Q: What is the target, and where does the binder sit?

A: It is a DUF2760 domain-containing protein, possibly just one domain of it. The site is a largely helical surface with a hydrophobic patch bordered by charged side chains. All structures and binding effects discussed here are computed, not measured.

Q: Here is the target sequence: MRIGLAFKAFFRIFSDQGFAQAVEALLAGDGPAEPPPEKPAVDPAAVQILGLLQREGRLVDFLQEDLEGASDAQLGAVVRTTVYEGCRRAFKEYLDLVPVLDSSEGETVTVESGFDASAIRLIGRVEGDPPFQGVLRHPGWRLKTARLPVPPEGSDDSVISPAEVEIQ

And here is the starting design, a 76-residue minibinder: GPIDEALERLERMARRLPGLSGEDAERLHRDYMDLLNDVIERYVDDLNRDQADRLFRAFFFGLRARRRIEREARAQ

How do they meet?

A: The binder's third helix supplies most of the interface. Its Phe56, Phe59 and Phe60 cover a patch that includes target Phe62, Leu67, Leu75 and Val78. Around them, binder Asp45, Arg49, Arg64 and Arg67 form salt bridges with target Arg80, Glu56, Glu65 and Asp66, respectively. Each mutant is compared with the parent, the best design so far.

Q: What does D45Q do in the binder?

A: Predicted affinity is about unchanged, so the parent stays. The loop residue Asp45 pairs with target Arg80, whereas neutral glutamine only grazes Arg80 and Thr81. That salt bridge seems dispensable.

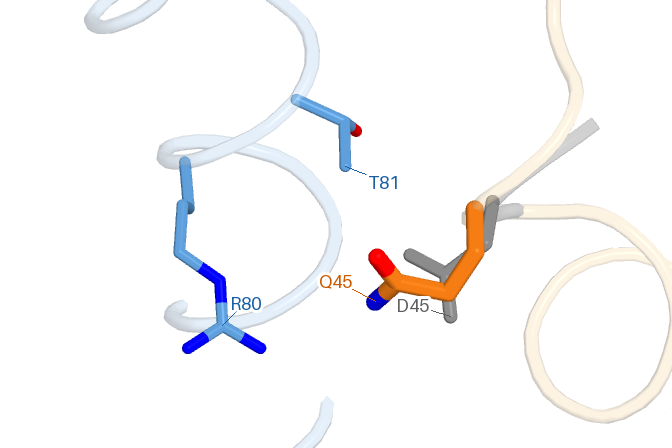
D45Q near target Arg80 and Thr81, with the old side chain gray, the new one orange and target residues blue. The close-ups each come from a single predicted structure, whose polar contacts are dashed; the discussion ignores those that don't recur across predictions.

Q: What about R49Q/F56L/R64Y?

A: This mutant ranks far worse and has no reliable predicted pose. It removes the salt bridges to target Glu56 and Glu65 and shrinks binder Phe56, which touches target Arg58, Asp61, Phe62, Val78, Thr82 and Val83. Any of these changes could be responsible.

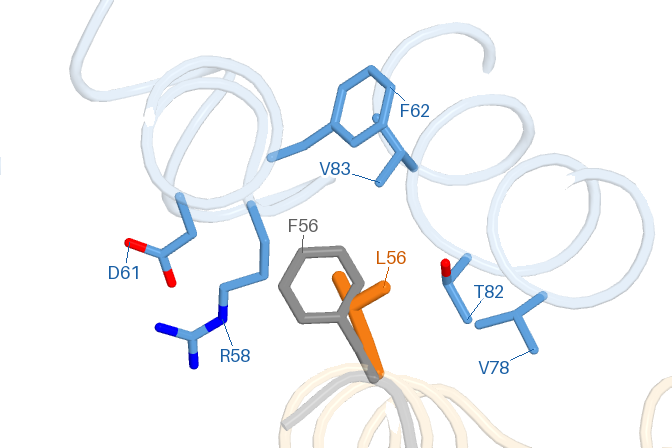
F56L beside target Arg58, Asp61, Phe62, Val78, Thr82 and Val83.

Q: And L36I, in the second helix?

A: It is predicted to boost binding and becomes the parent. Neither side chain makes lasting contact with the target. Nearby, binder Ile40 shifts from target Val78 to Ala77, while binder Phe56 and Phe59 lose touch with target Val83 and Leu75, respectively. The contacts don't explain the gain, though isoleucine's branching might alter how the binder's helices pack.

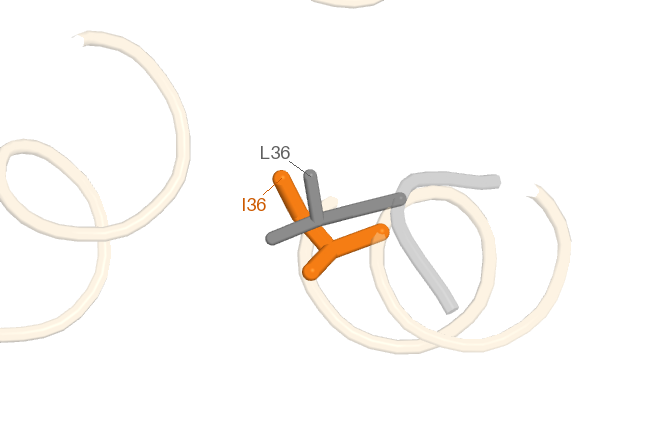
L36I, with no target residue close enough to draw.

Q: How does F56R fare?

A: Predicted affinity decreases, and the mutant is dropped. Arginine gains a salt bridge to target Asp61, but loses the phenylalanine's contact with target Phe62 and brings positive charge close to target Arg58. The new ion pair apparently cannot make up for poorer hydrophobic packing and possible repulsion.

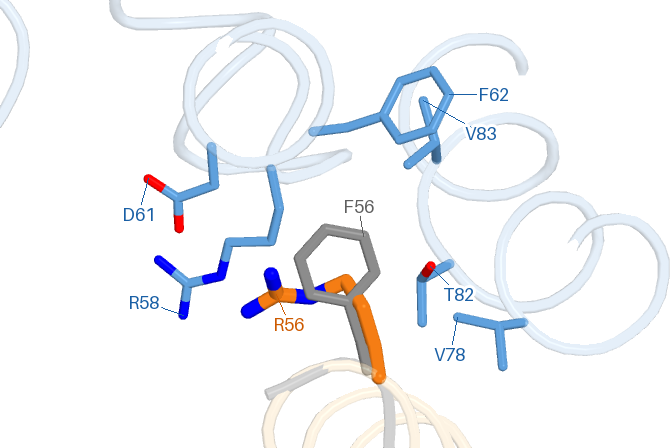
F56R among target Arg58, Asp61, Phe62, Val78, Thr82 and Val83.

Q: What happens with N37D/D53E/F59L?

A: It scores above the parent, and all three substitutions carry forward. Binder residue 37 keeps its hydrogen bond to target Gln74, and residue 53 its salt bridge to target Arg58. Leu59 still lies against target Gln74 and Val78, but lacks the ring's reach to Ala70.

Elsewhere, the backbone of binder Ala52 gains a hydrogen bond to target Thr82, binder Phe56 regains target Val83, and binder Arg57 pairs with target Glu164. The helix may be seated better, but no single substitution can be credited.

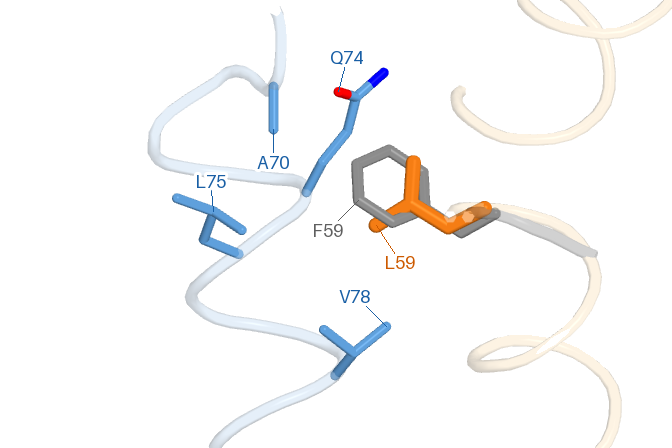
F59L next to target Ala70, Gln74, Leu75 and Val78.

Q: What does R27A/L47F/F56M give?

A: It ranks level with the parent and is not kept. Binder residue 27 has no steady target contact either way, and Phe47 rests on target Thr81, which leucine only brushes. Met56 keeps the phenylalanine's partners except target Val83. A long hydrophobic side chain seems able to stand in for the ring, at least in this combination.

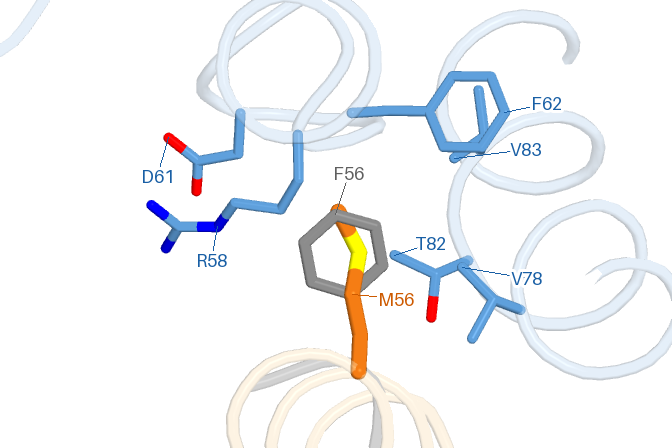
F56M with target Arg58, Asp61, Phe62, Val78, Thr82 and Val83.

Q: And G1D/D37N/L55F?

A: Predicted affinity hardly moves, leaving the parent in place. The binder's first residue stays off the interface, and Asn37 hydrogen-bonds to target Gln74 just as aspartate does, so that bond needs no charge. Phe55 makes fuller contact with target Val78 than leucine, while binder Phe56 loses target Val83.

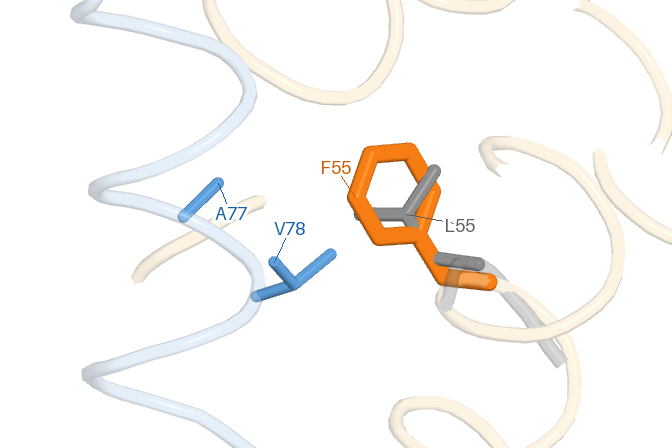
L55F beside target Ala77 and Val78.

Q: What if E53D restores the starting residue?

A: The mutant scores about the same, and the parent keeps Glu53. Both acids pair with target Arg58. The shorter one comes with the loss of binder Arg57's bridge to target Glu164, suggesting that neither that bridge nor the acid's length matters much.

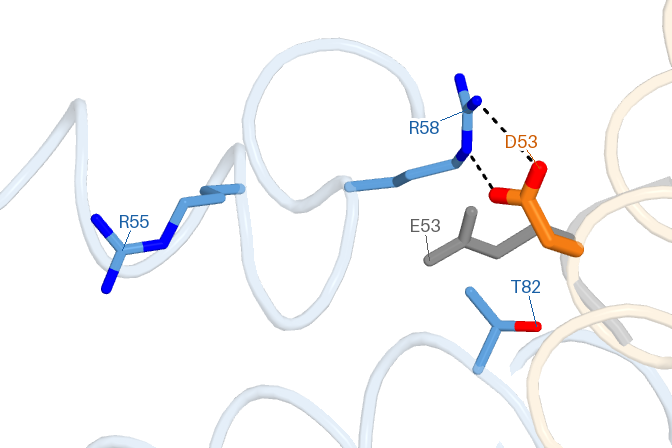
E53D near target Arg55, Arg58 and Thr82.

Q: How about E53K/F56Y/F60R?

A: That is predicted to diminish binding greatly. Lys53 hydrogen-bonds to the backbone of target Arg55, but replaces attraction to Arg58 with a like charge. Tyr56 bonds to the backbone of target Phe62 while losing Asp61, Thr82 and Val83. Arg60 pairs with target Asp61 and Glu65, giving up the ring's packing against Phe62 and Leu67. Polar gains seem a poor trade for hydrophobic cover here, although the three effects cannot be separated.

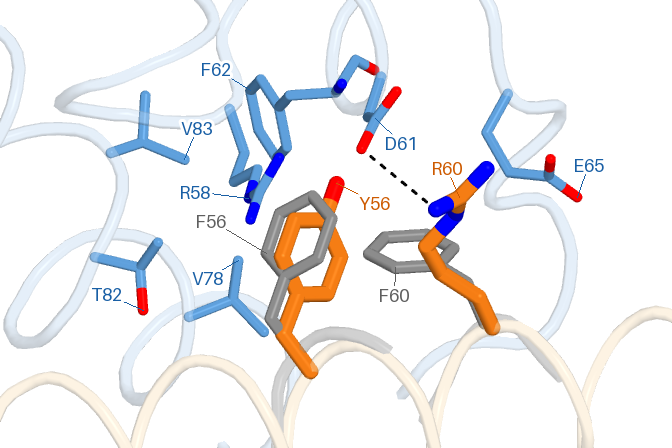
F56Y and F60R among target Arg58, Asp61, Phe62, Glu65, Val78, Thr82 and Val83.

Q: What does F56D do?

A: It ranks worse than the parent. Aspartate forms a salt bridge with target Arg58, but binder Glu53 loses its own, and the short side chain misses target Asp61, Phe62 and Val83. With either charge at position 56, the contact with target Phe62 disappears, which points to hydrophobic packing as this position's main job.

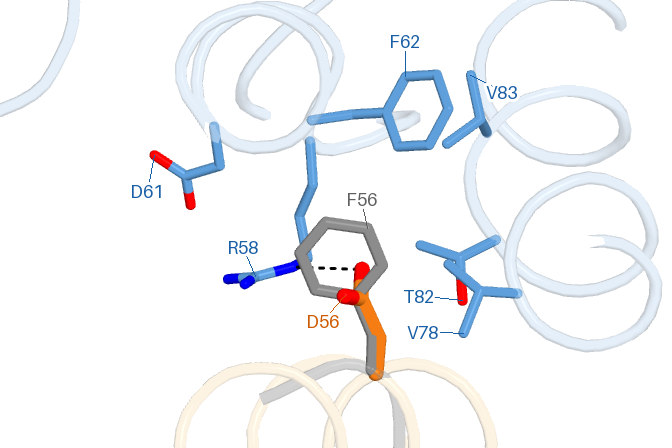
F56D facing target Arg58, Asp61, Phe62, Val78, Thr82 and Val83.

Q: And R27A alone?

A: Predicted binding is essentially unaffected, so the parent stands. Neither arginine nor alanine at this second-helix position steadily touches the target.

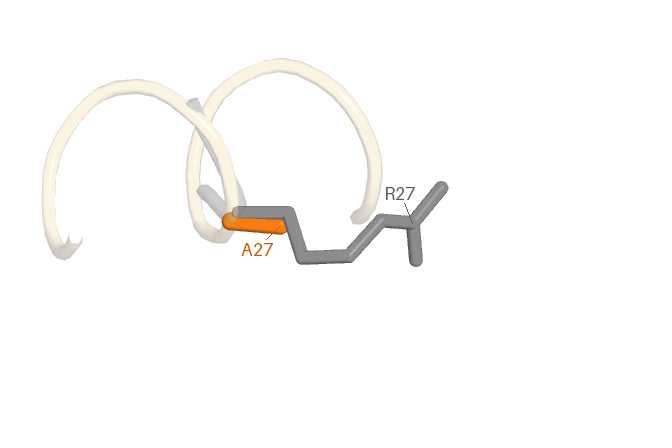
R27A, with no target residue within drawing range.

Q: What comes of V44F/R64Y/R67L?

A: Predicted affinity decreases sharply, and no dependable pose emerges. In the parent, Val44 sits against target Ala77, Arg64 pairs with target Glu65, and Arg67 holds target Asp66 by both side chain and backbone. Losing the arginines may release the target's acidic loop, or the larger residue 44 may not fit.

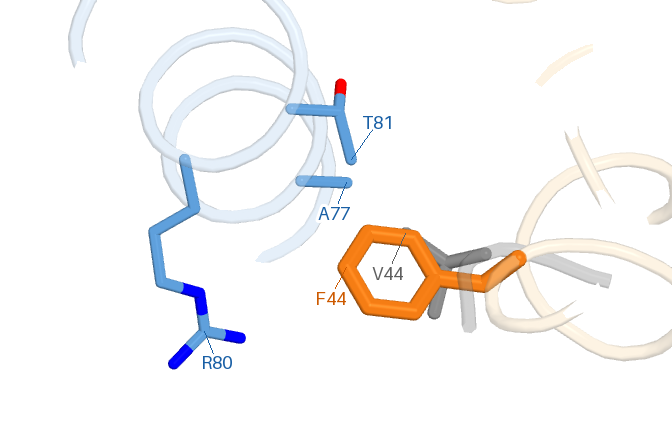
V44F near target Ala77, Arg80 and Thr81.

Q: How does D45Q/A52F/R66F compare?

A: It scores far below the parent. Gln45 loses the bridge to target Arg80, and Phe66 loses arginine's hydrogen bond to the backbone of target Gly69. Phe52 keeps alanine's contacts with target Thr81 and Thr82 and adds Ala77, while binder Leu59 comes off target Val78. Since D45Q alone is neutral in the starting design, suspicion falls on bulk at 52 or the change at 66.

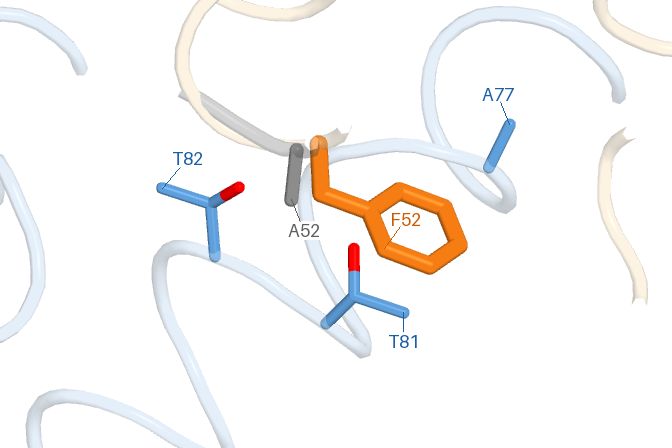
A52F beside target Ala77, Thr81 and Thr82.

Q: What about L55K/L63K/R67H?

A: This mutant ranks much worse, and its placement on the target is uncertain. Lysines replace leucines lying near target Val78 and against Ala70, and histidine is shorter than Arg67 and mostly neutral. Charge beside nonpolar surface and a weaker hold on target Asp66 are both plausible causes.

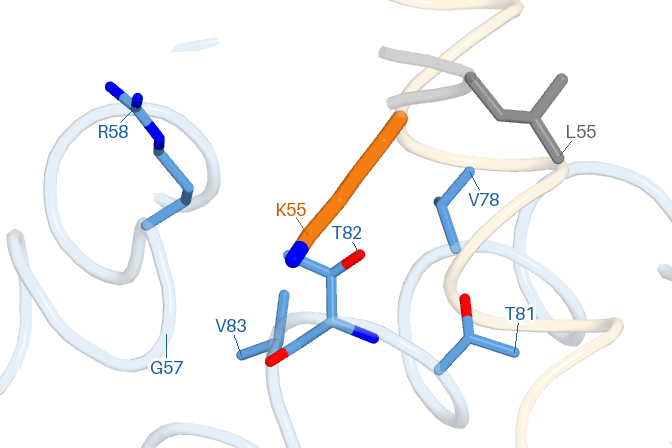
L55K laid onto the parent's pose, with target Gly57, Arg58, Val78, Thr81, Thr82 and Val83.

Q: And L55F by itself?

A: It scores on a par with the parent and is not adopted. The ring reaches target Ala77 and Val78, where leucine only skims Val78, but binder Phe56 again loses target Val83. The gain and loss may cancel.

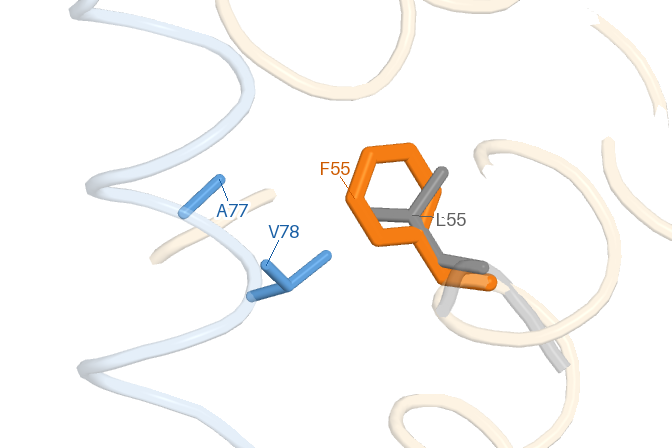
L55F with target Ala77 and Val78.

Q: What does D45Y/A52S/L59F do?

A: It is predicted to diminish binding. Tyr45 trades the bridge to target Arg80 for packing on Thr81. Ser52 only grazes target Thr81 and Thr82, losing the hydrogen bond made by alanine's backbone. Phe59 regains target Ala70, yet that extra reach evidently does not offset whatever the combination costs.

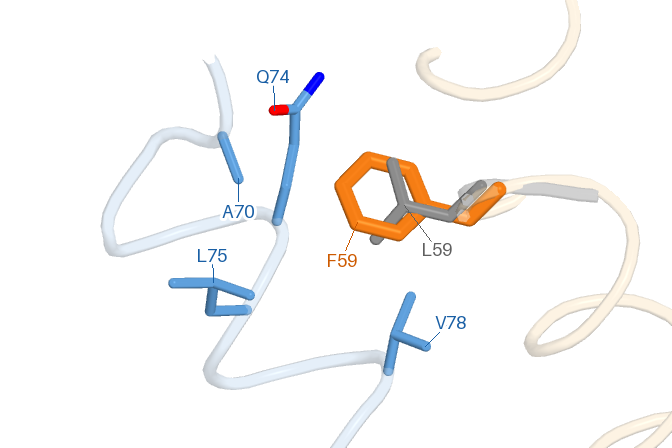
L59F near target Ala70, Gln74, Leu75 and Val78.

Q: And L59M?

A: Predicted affinity holds steady, and the parent remains. Methionine covers target Gln74 and Val78 as leucine does, and binder Phe60 picks up Val78. Either aliphatic side chain appears to suit this spot.

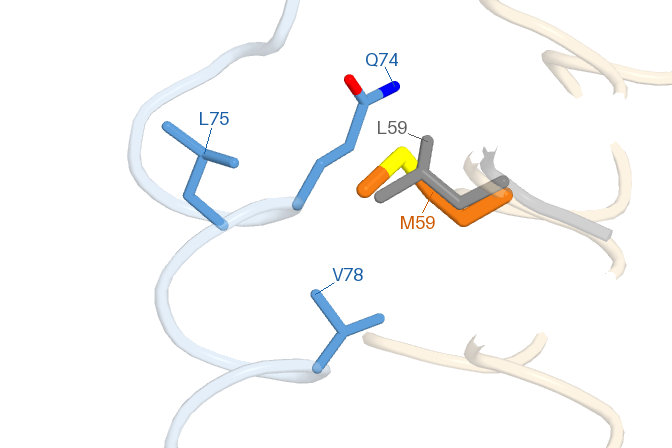
L59M beside target Gln74, Leu75 and Val78.

Q: Which design is best overall?

A: The one carrying L36I/N37D/D53E/F59L, which ranks far better than the start and has a confidently predicted interface.

Its sequence is: GPIDEALERLERMARRLPGLSGEDAERLHRDYMDLIDDVIERYVDDLNRDQAERLFRALFFGLRARRRIEREARAQ

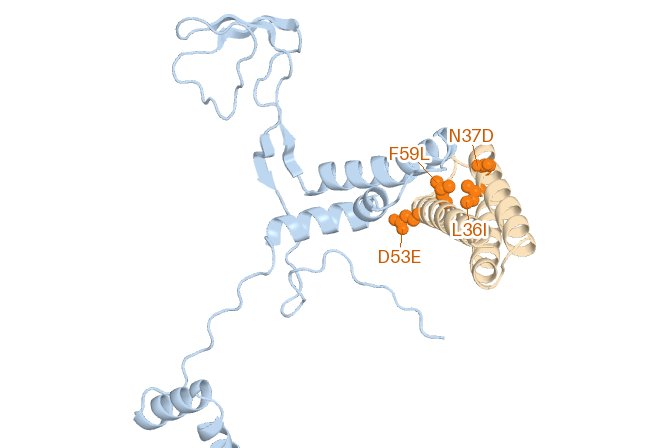
The final complex, with the target pale blue, the binder pale orange and side chains that differ from the start as orange spheres.

Q: What does this target want from a binder?

A: The predictions favor a hydrophobic center: phenylalanine, or perhaps methionine, at binder position 56 against target Phe62 and Val78, leucine or methionine at 59, and isoleucine at 36, off the interface. Position 53 takes either acid opposite target Arg58, and position 37 takes aspartate or asparagine for target Gln74.

They also favor keeping binder Ala52, Phe60, Leu63, and the arginines at 49, 64, 66 and 67, though those positions change only in combinations. Avoid charge at 56, and be wary of it at 55, 60 and 63. Extra bulk at 55 brings no predicted gain, and salt bridges appear to be no substitute for central hydrophobic packing.